The target is the minor tail protein.

Target sequence: MSITTPVEYEDLMLPEAIKLETRIYDDLEDLDGDQSPIAVNNRYFLQTLLTQVQERIGHLTALLTF

Starting minibinder sequence: SSIEVRDPDAMSGKELLRELDRLIKELERRAPGSEKAAQYRAWLDFILGQEPTDEELERYARTHVIVVYFVLREVEFLEELAAAAAAQ

Computed backbone of the complex, before any changes:
């Protein structure tokens, strides 16, 4: 079992969080104009996820900047 | 990470559903009462109720698998920090 310091953890996670944010934006763009029930529900859920990921990115960034 | 994740970009829609359920169950177990786990579970239940095609699942579930995995890695990291602090 390895222990990752806060700095090492932030380095490993921030690039992944940014890639995830980009993927969510791309998914939302792909759903643009799609009015099917699955697409409408997924757009709402993706918007919720985007908020959570953006909050996480902000938190990770704050930890790195001191 | 002790949490095994297959490449979501290589999974079929049915495989993504199984993986998503597995990851949500693990999140529910590790973080009882998690609001995020409840949200992910609610989405999965909704999608299953729509009787989606495999193509629809591939289009819509892939990102959710990645997100739940990301959340689980955070939980695992926090558990490791707590364990390290307790051992001092």
């Amino acid at each position: 079992m390895s222990i990752t310091t806060p700095v090492e953890y932030e380095d490993l996670m921030l690039p992944e969080a940014i890639k995830l944010e980009t993927r969510i934006y791309d998914d939302l763009e792909d759903l643009d104009g799609d009015q099917s029930p699955i697409a409408v529900n997924n757009r709402y859920f993706l918007q919720t996820l985007l908020t959570q990921v953006q909050e996480r990115i902000g938190h990770l960034t704050a930890l790195l900047t001191f | 990470s002790s949490i095994e994740v297959r490449d979501p970009d290589a999974m079929s829609g049915k495989e993504l559903l199984r993986e998503l359920d597995r990851l949500i169950k693990e999140l529910e177990r590790r973080a009882p009462g998690s609001e995020k786990a409840a949200q992910y579970r609610a989405w999965l239940d909704f999608i299953l109720g729509q009787e989606p095609t495999d193509e629809e699942l591939e289009r819509y579930a892939r990102t959710h698998v990645i997100v739940v995995y990301f959340v689980l890695r955070e939980v695992e990291f926090l558990e490791e920090l707590a364990a390290a602090a307790a051992a001092q």

All structures and binding outcomes here come from prediction, and none is measured.

## Variant 1: positions 43, 74 and 84

The binder receives serine in place of Trp43, glutamine in place of Glu74 and lysine in place of Ala84. On the target, Trp43 hydrogen-bonds to Asn42 and rests against Phe45, Glu74 forms a salt bridge with Arg56, and Ala84 grazes Ile3.

Interaction with the target is predicted to be largely unaffected, so the starting design stays. The binder shifts and loses the salt bridge, while Ser43 hydrogen-bonds to target Asn41. New packing around target Ile38 may compensate.

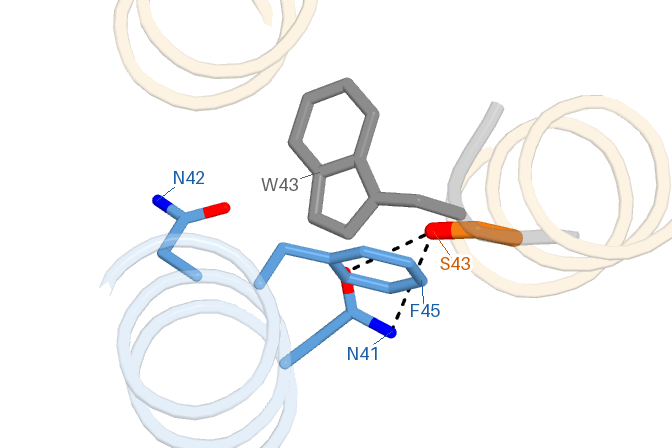
Serine (orange) in place of Trp43 (gray), with target Asn41, Asn42 and Phe45 (blue). The close-ups each come from a single predicted structure, whose polar contacts are dashed; a bond that most other predictions lack is treated as absent in the text.

## Variant 2: position 47

This variant has valine in place of Ile47, a binder residue that only brushes target Ile38.

The binder likely binds as before, and the replacement is set aside. Val47 settles against Ile38, but exchanging one branched hydrophobic side chain for another apparently changes little here.

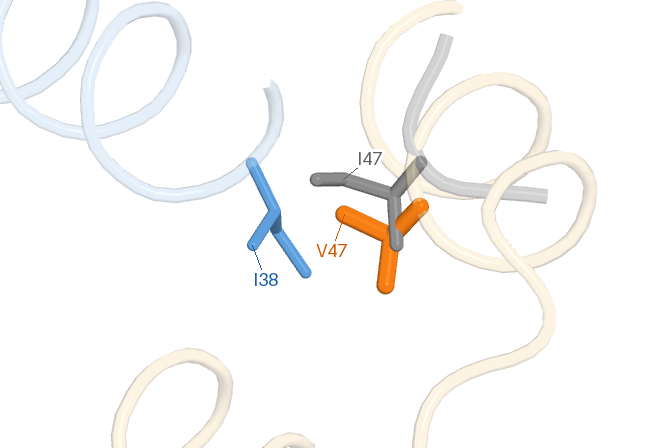
Valine in place of Ile47, with target Ile38.

## Variant 3: positions 40, 50 and 70

The binder takes valine in place of Tyr40, phenylalanine in place of Gln50 and isoleucine in place of Phe70. On the target, Tyr40 contacts Phe45, Leu49 and Gln52, Gln50 meets Ile38, and Phe70 spans Met13, Ala17, Leu20 and Arg56.

Predicted affinity is essentially unaltered, and nothing is kept. Val40 loses steady contact, Phe50 meets target Pro37, and Ile70 retains only Leu20. Binder Lys36 gains a hydrogen bond to target Gln52, but the contacts do not explain why so much lost packing is tolerated.

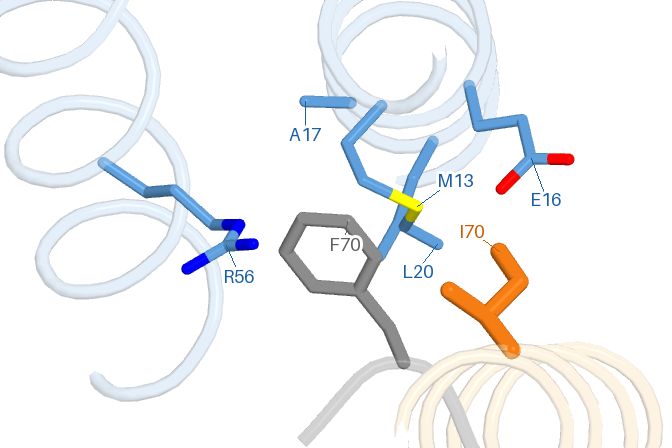
Isoleucine in place of Phe70, with target Met13, Glu16, Ala17, Leu20 and Arg56.

## Variant 4: position 47

Next comes tyrosine in place of Ile47, the binder residue at the edge of target Ile38.

This binder is predicted to perform like the starting design, which stays. Tyr47 hydrogen-bonds to target Asn42, perhaps for little net gain because both groups must give up bonds to water.

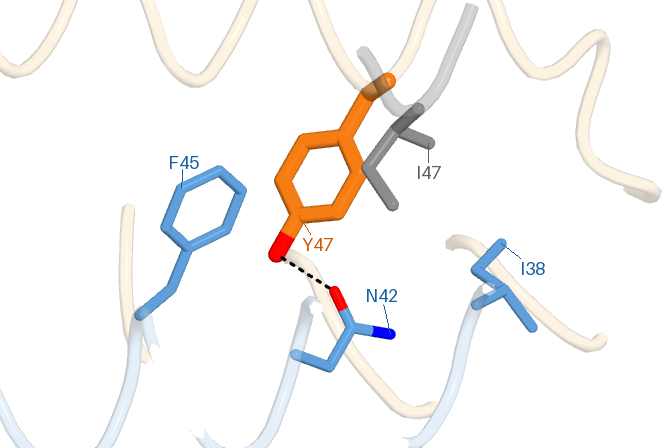
Tyrosine in place of Ile47, with target Ile38, Asn42 and Phe45.

## Variant 5: positions 62, 66 and 84

The binder carries tyrosine in place of Arg62, glutamate in place of Ile66 and valine in place of Ala84. Ile66 lies against target Leu20 and Arg23, while Arg62 and Ala84 skim target Arg23 and Ile3, respectively.

The modelled effect is to leave binding about as it is, and the variant is dropped. Glu66 hardly reaches Leu20, and binder Asp9 loses its salt bridge to Arg23. Tyr62 now leans on that arginine, possibly offsetting the losses.

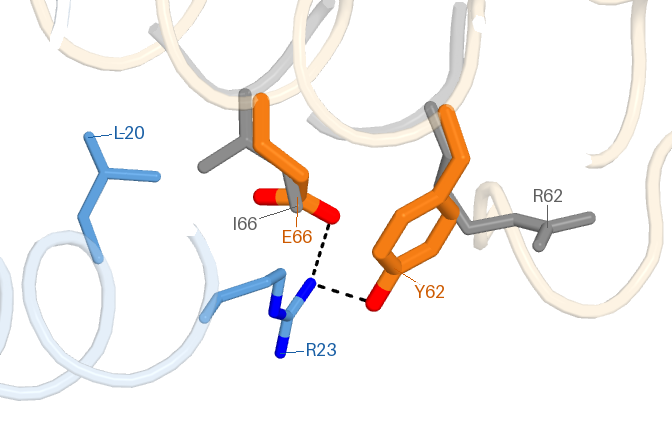
Glutamate in place of Ile66 and tyrosine in place of Arg62, with target Leu20 and Arg23.

## Variant 6: position 63

Here the binder has lysine in place of Thr63, which hydrogen-bonds to target Asp27 and touches target Leu46.

Interaction is predicted to be strongly disfavoured, so threonine stays. No reliable bound arrangement emerges, leaving no new contacts to read. Although lysine could in principle pair with Asp27, it may be too long for a site that accommodates threonine.

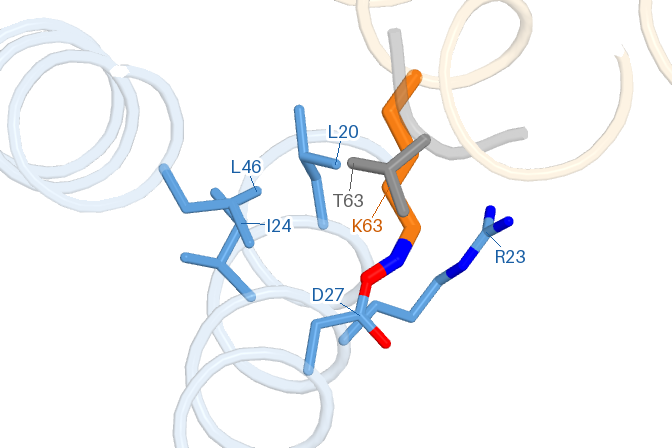
Lysine in place of Thr63, with target Leu20, Arg23, Ile24, Asp27 and Leu46.

## Variant 7: position 36

The binder receives leucine in place of Lys36, which rests against target Gln52.

It is expected to bind far more tightly and becomes the best design so far. Leu36 itself only grazes target Leu49. Binder Gln39 and Tyr40 give up hydrogen bonds to Gln52, while binder Gln39, Trp43 and Ile47 gain contacts with target Phe45, Asn41 and Ile38, respectively. The benefit may therefore be indirect, arising from how the binder's second helix sits.

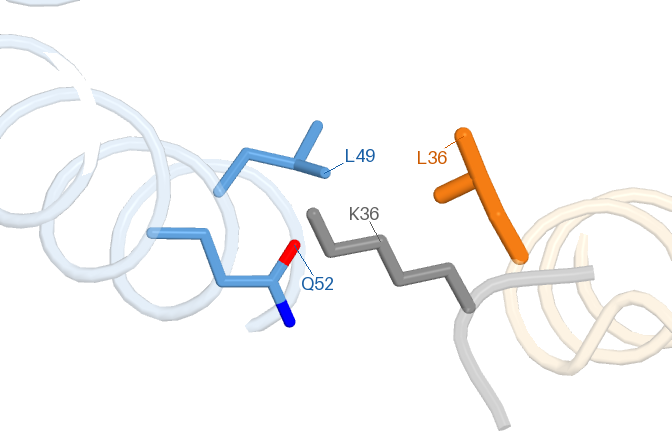
Leucine in place of Lys36, with target Leu49 and Gln52.

## Variant 8: positions 43, 62 and 67

The Leu36 binder takes phenylalanine in place of Trp43, proline in place of Arg62 and isoleucine in place of Val67. On the target, Trp43 contacts Asn41 and Phe45, Arg62 sits near the similarly charged Arg23, and Val67 touches Leu20 and Leu49.

Predicted affinity improves, and all three replacements join the best design so far. Phe43 fits against target Asn42 and Phe45, and Ile67 against target Leu20 and Ile24. Binder Tyr60 and Thr63 gain hydrogen bonds to target Asp34 and Arg23, respectively. Closer packing and relief of charge repulsion are both plausible causes, but no single replacement can be credited.

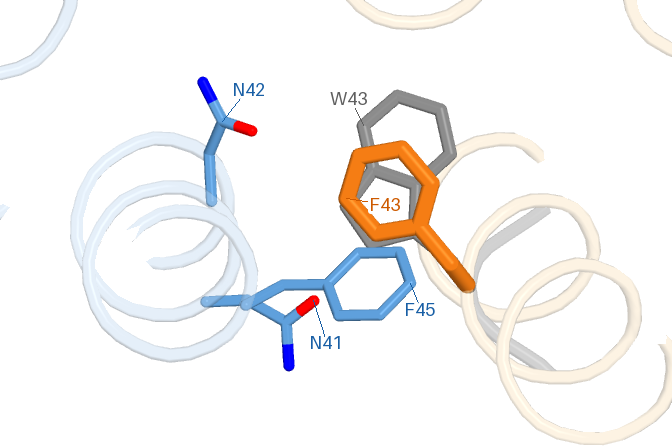
Phenylalanine in place of Trp43, with target Asn41, Asn42 and Phe45.

## Variant 9: positions 60, 66 and 75

This binder has phenylalanine in place of Tyr60, proline in place of Ile66 and isoleucine in place of Val75. Tyr60 covers target Leu31, Ile38 and Ala39 and hydrogen-bonds to target Asp34. Ile66 meets target Leu20 and Arg23, while Val75 has no lasting target contact.

The variant is predicted to fall far short of the best design so far and is discarded. The binder shifts, Phe60 lacks the hydrogen bond, and Pro66 leaves Leu20. Proline within a helix is a likely culprit, although it is not tested alone.

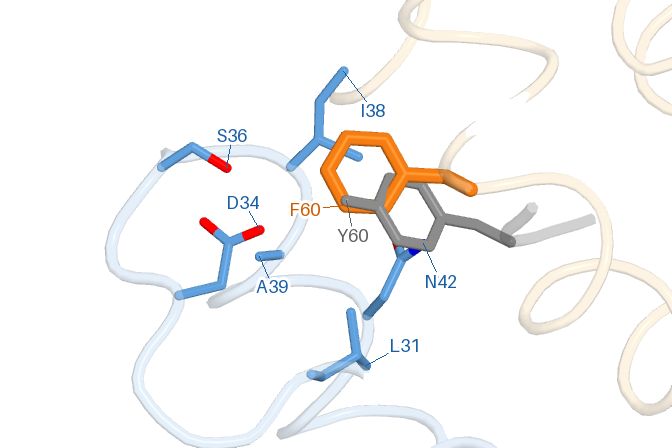
Phenylalanine in place of Tyr60, with target Leu31, Asp34, Ile38 and Ala39.

## Variant 10: position 60

The sole replacement is phenylalanine in place of Tyr60, removing the binder hydroxyl that bonds to target Asp34.

The computed effect is to leave binding much as it is, and tyrosine stays. Phe60 lies against target Ile38 and Asn42. The hydroxyl thus seems dispensable, which points to the other replacements, or their combination with this one, in variant 9.

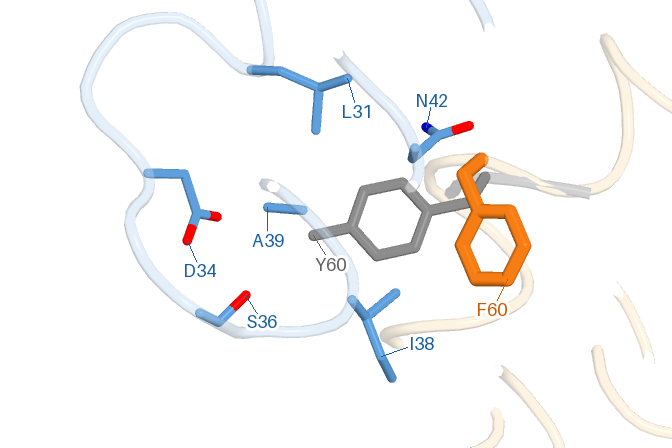
Phenylalanine in place of Tyr60, with target Asp34, Ile38 and Asn42.

## Variant 11: position 58

The binder carries glutamine in place of Glu58, which has no consistent partner on the target.

Interaction is expected to be essentially unaffected, and the replacement is not kept. Gln58 finds no partner either, so this charge probably matters little to the interface.

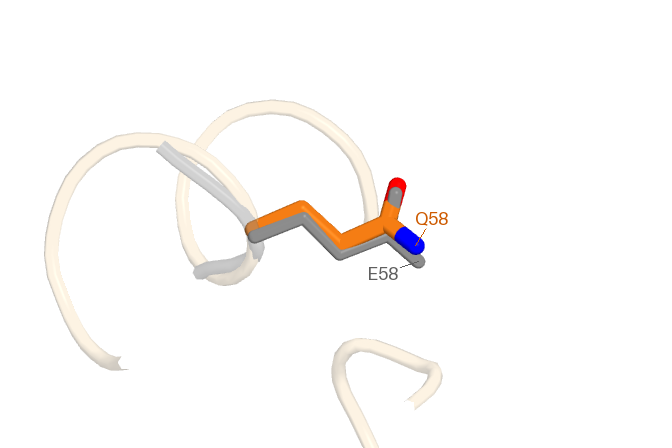
Glutamine in place of Glu58, with no target residue near enough to draw.

## Variant 12: position 66

Glutamate in place of Ile66 now appears alone, changing a binder residue that lies against target Leu20 and Arg23.

The binder is predicted to bind far more loosely, so isoleucine stays. Glu66 forms a salt bridge with Arg23 but approaches the negative target Asp27. The binder shifts, and its Asp9 loses Arg23. Repulsion and lost hydrophobic packing probably outweigh the new pairing. Variant 5 may tolerate glutamate because its surroundings differ, including tyrosine at binder position 62.

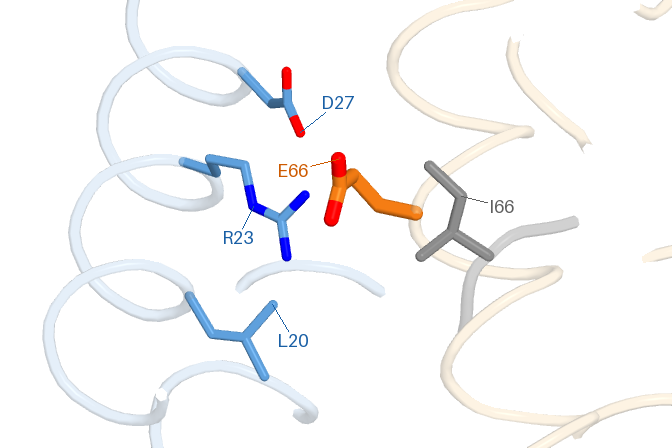
Glutamate in place of Ile66, with target Leu20, Arg23 and Asp27 and the old binder laid onto the new pose.

## Variant 13: positions 60, 68 and 77

The binder takes phenylalanine in place of Tyr60, leucine in place of Val68 and isoleucine in place of Phe77. Tyr60 contacts target Leu31, Asp34, Ile38 and Ala39, Val68 has no regular target partner, and Phe77 covers target Pro6 and Tyr9.

This variant is predicted to underperform the best design so far and is dropped. The binder moves, Phe60 keeps the hydrophobic contacts, and Ile77 retains only Tyr9. Since Phe60 alone is tolerated, the lost ring at 77 or added bulk at 68 may be responsible.

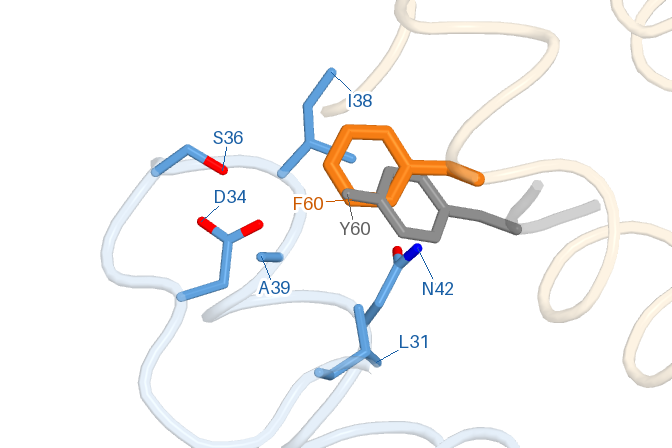
Phenylalanine in place of Tyr60, with target Leu31, Asp34, Ile38 and Ala39.

## Variant 14: positions 39, 66 and 67

The binder has glutamate in place of Gln39, leucine in place of Ile66 and valine in place of Ile67. On the target, Gln39 touches Phe45, Ile66 meets Leu20 and Arg23, and Ile67 meets Leu20 and Ile24.

Together they leave predicted binding about as it is, and none is kept. Glu39 retains Phe45, Leu66 retains Arg23, and Val67 contacts target Leu20 and Leu49. Similar hydrophobic side chains appear acceptable at 66 and 67.

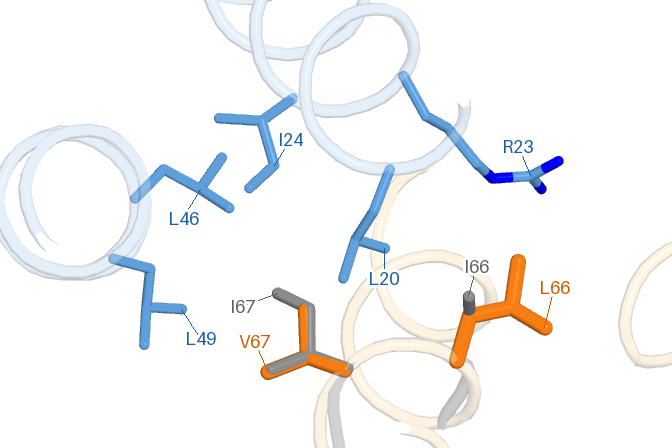
Valine in place of Ile67 and leucine in place of Ile66, with target Leu20, Arg23, Ile24 and Leu49.

## Variant 15: positions 48, 60 and 61

This binder combines valine in place of Leu48, phenylalanine in place of Tyr60 and valine in place of Ala61. Of the three, only Tyr60 steadily engages the target, at Leu31, Asp34, Ile38 and Ala39.

Modelled interaction is largely unaffected, and the variant is set aside. Phe60 keeps the packing without the bond to Asp34, again suggesting that the ring matters more than the hydroxyl.

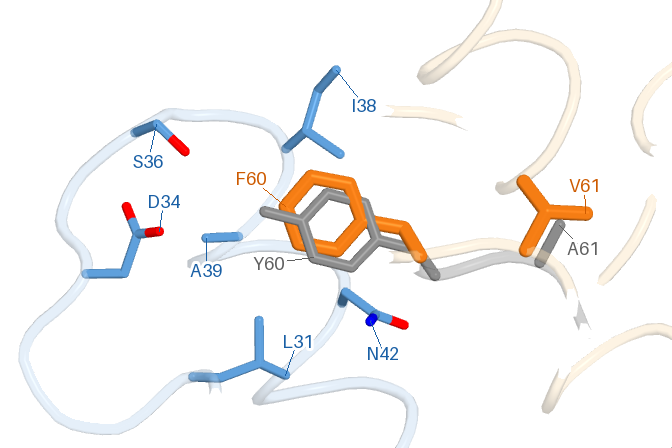
Phenylalanine in place of Tyr60 and valine in place of Ala61, with target Leu31, Asp34, Ile38 and Ala39.

## Variant 16: position 60

The binder receives valine in place of Tyr60, whose ring covers target Leu31, Ile38 and Ala39 and whose hydroxyl reaches target Asp34.

It is expected to bind far more loosely, so tyrosine stays. Val60 makes no sustained target contact, and binder Thr63 loses target Arg23. Given that phenylalanine is tolerated, valine is probably too short to reach this hydrophobic patch.

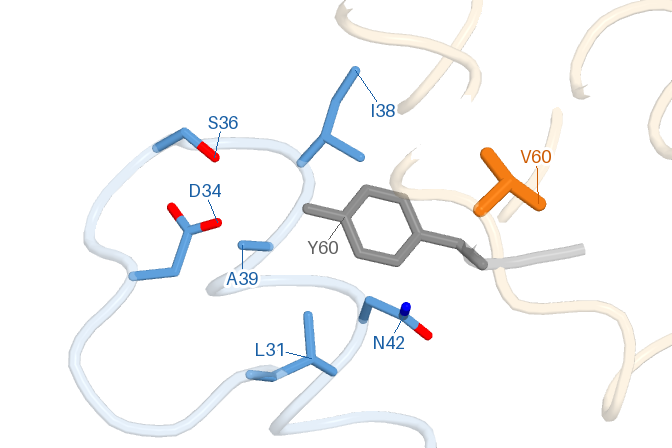
Valine in place of Tyr60, with target Leu31, Asp34, Ile38 and Ala39.

## Variant 17: position 36

Lysine in place of Leu36 restores the binder's starting residue where leucine lightly touches target Leu49 and Gln52.

Predicted affinity is roughly unaltered, and leucine stays. Lys36 has no steady target contact, and the binder shifts. The contacts do not explain the contrast with variant 7, though the replacements from variant 8 may make leucine less important.

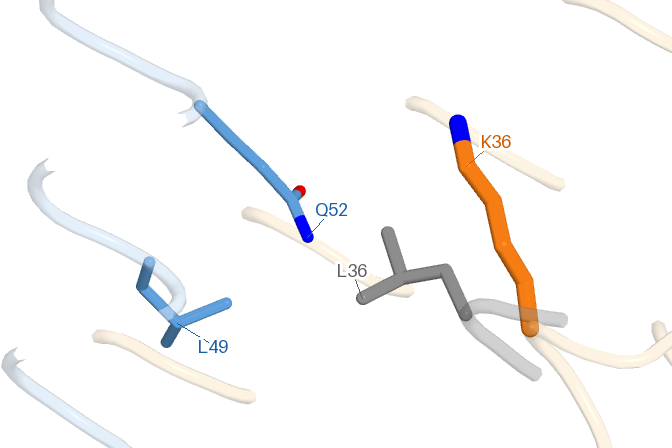
Lysine in place of Leu36, with target Leu49 and Gln52.

## Variant 18: position 59

The binder has asparagine in place of Arg59, which forms salt bridges with target Asp30 and Asp34 and hydrogen-bonds to the Asp30 backbone.

It is predicted to perform like the best design so far, which is retained. Asn59 keeps none of these contacts. They may contribute little because water competes effectively for charged groups.

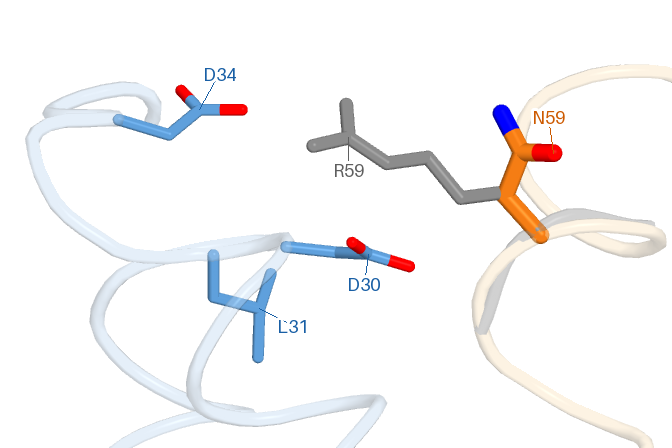
Asparagine in place of Arg59, with target Asp30, Leu31 and Asp34.

## Variant 19: position 70

The binder takes methionine in place of Phe70, which lies across target Met13, Glu16, Ala17 and Leu20.

The predicted effect is to weaken binding, so phenylalanine stays. Met70 touches target Leu20 and Leu49 as the binder shifts, and binder Gln39, Tyr40 and Thr63 lose contacts. A flexible chain may hold this arrangement less well than a ring, although variant 3 tolerates the stiffer, branched isoleucine in another background.

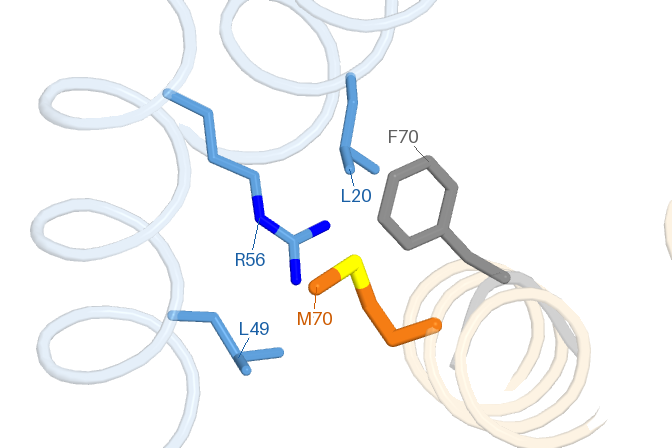
Methionine in place of Phe70, with target Leu20, Leu49 and Arg56 and the old binder laid onto the new pose.

## The resulting design

The best design overall is variant 8, which is predicted to bind far better than the start. It carries leucine in place of Lys36, phenylalanine in place of Trp43, proline in place of Arg62 and isoleucine in place of Val67.

Final sequence: SSIEVRDPDAMSGKELLRELDRLIKELERRAPGSELAAQYRAFLDFILGQEPTDEELERYAPTHVIIVYFVLREVEFLEELAAAAAAQ

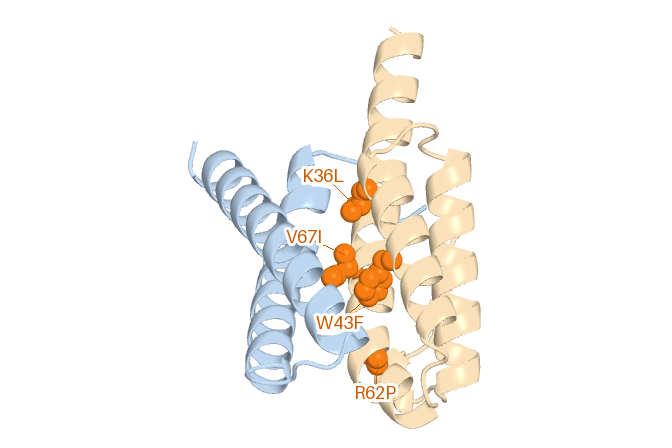
The final complex, with the target pale blue, the binder pale orange and side chains that differ from the start as orange spheres.

The predictions favour an interface carried mainly by the binder's third helix. Position 60 calls for an aromatic ring, tyrosine or phenylalanine, against the target patch around Ile38. Position 63 suits the small, polar threonine beside target Asp27. Positions 66 and 67 suit branched hydrophobic side chains near target Leu20. Phenylalanine is preferred to methionine at 70 and, less certainly, to isoleucine at 77.

On the binder's second helix, the favoured design has Phe43 against target Phe45, along with Leu36, whose benefit depends on the surrounding sequence. Some polar contacts, including those of binder Arg59 and the Tyr60 hydroxyl, appear dispensable.

The predictions argue against a short side chain such as valine at binder position 60, lysine at 63 and probably proline at 66. Glutamate at 66 is also best avoided, since in the final design it brings a negative charge close to target Asp27.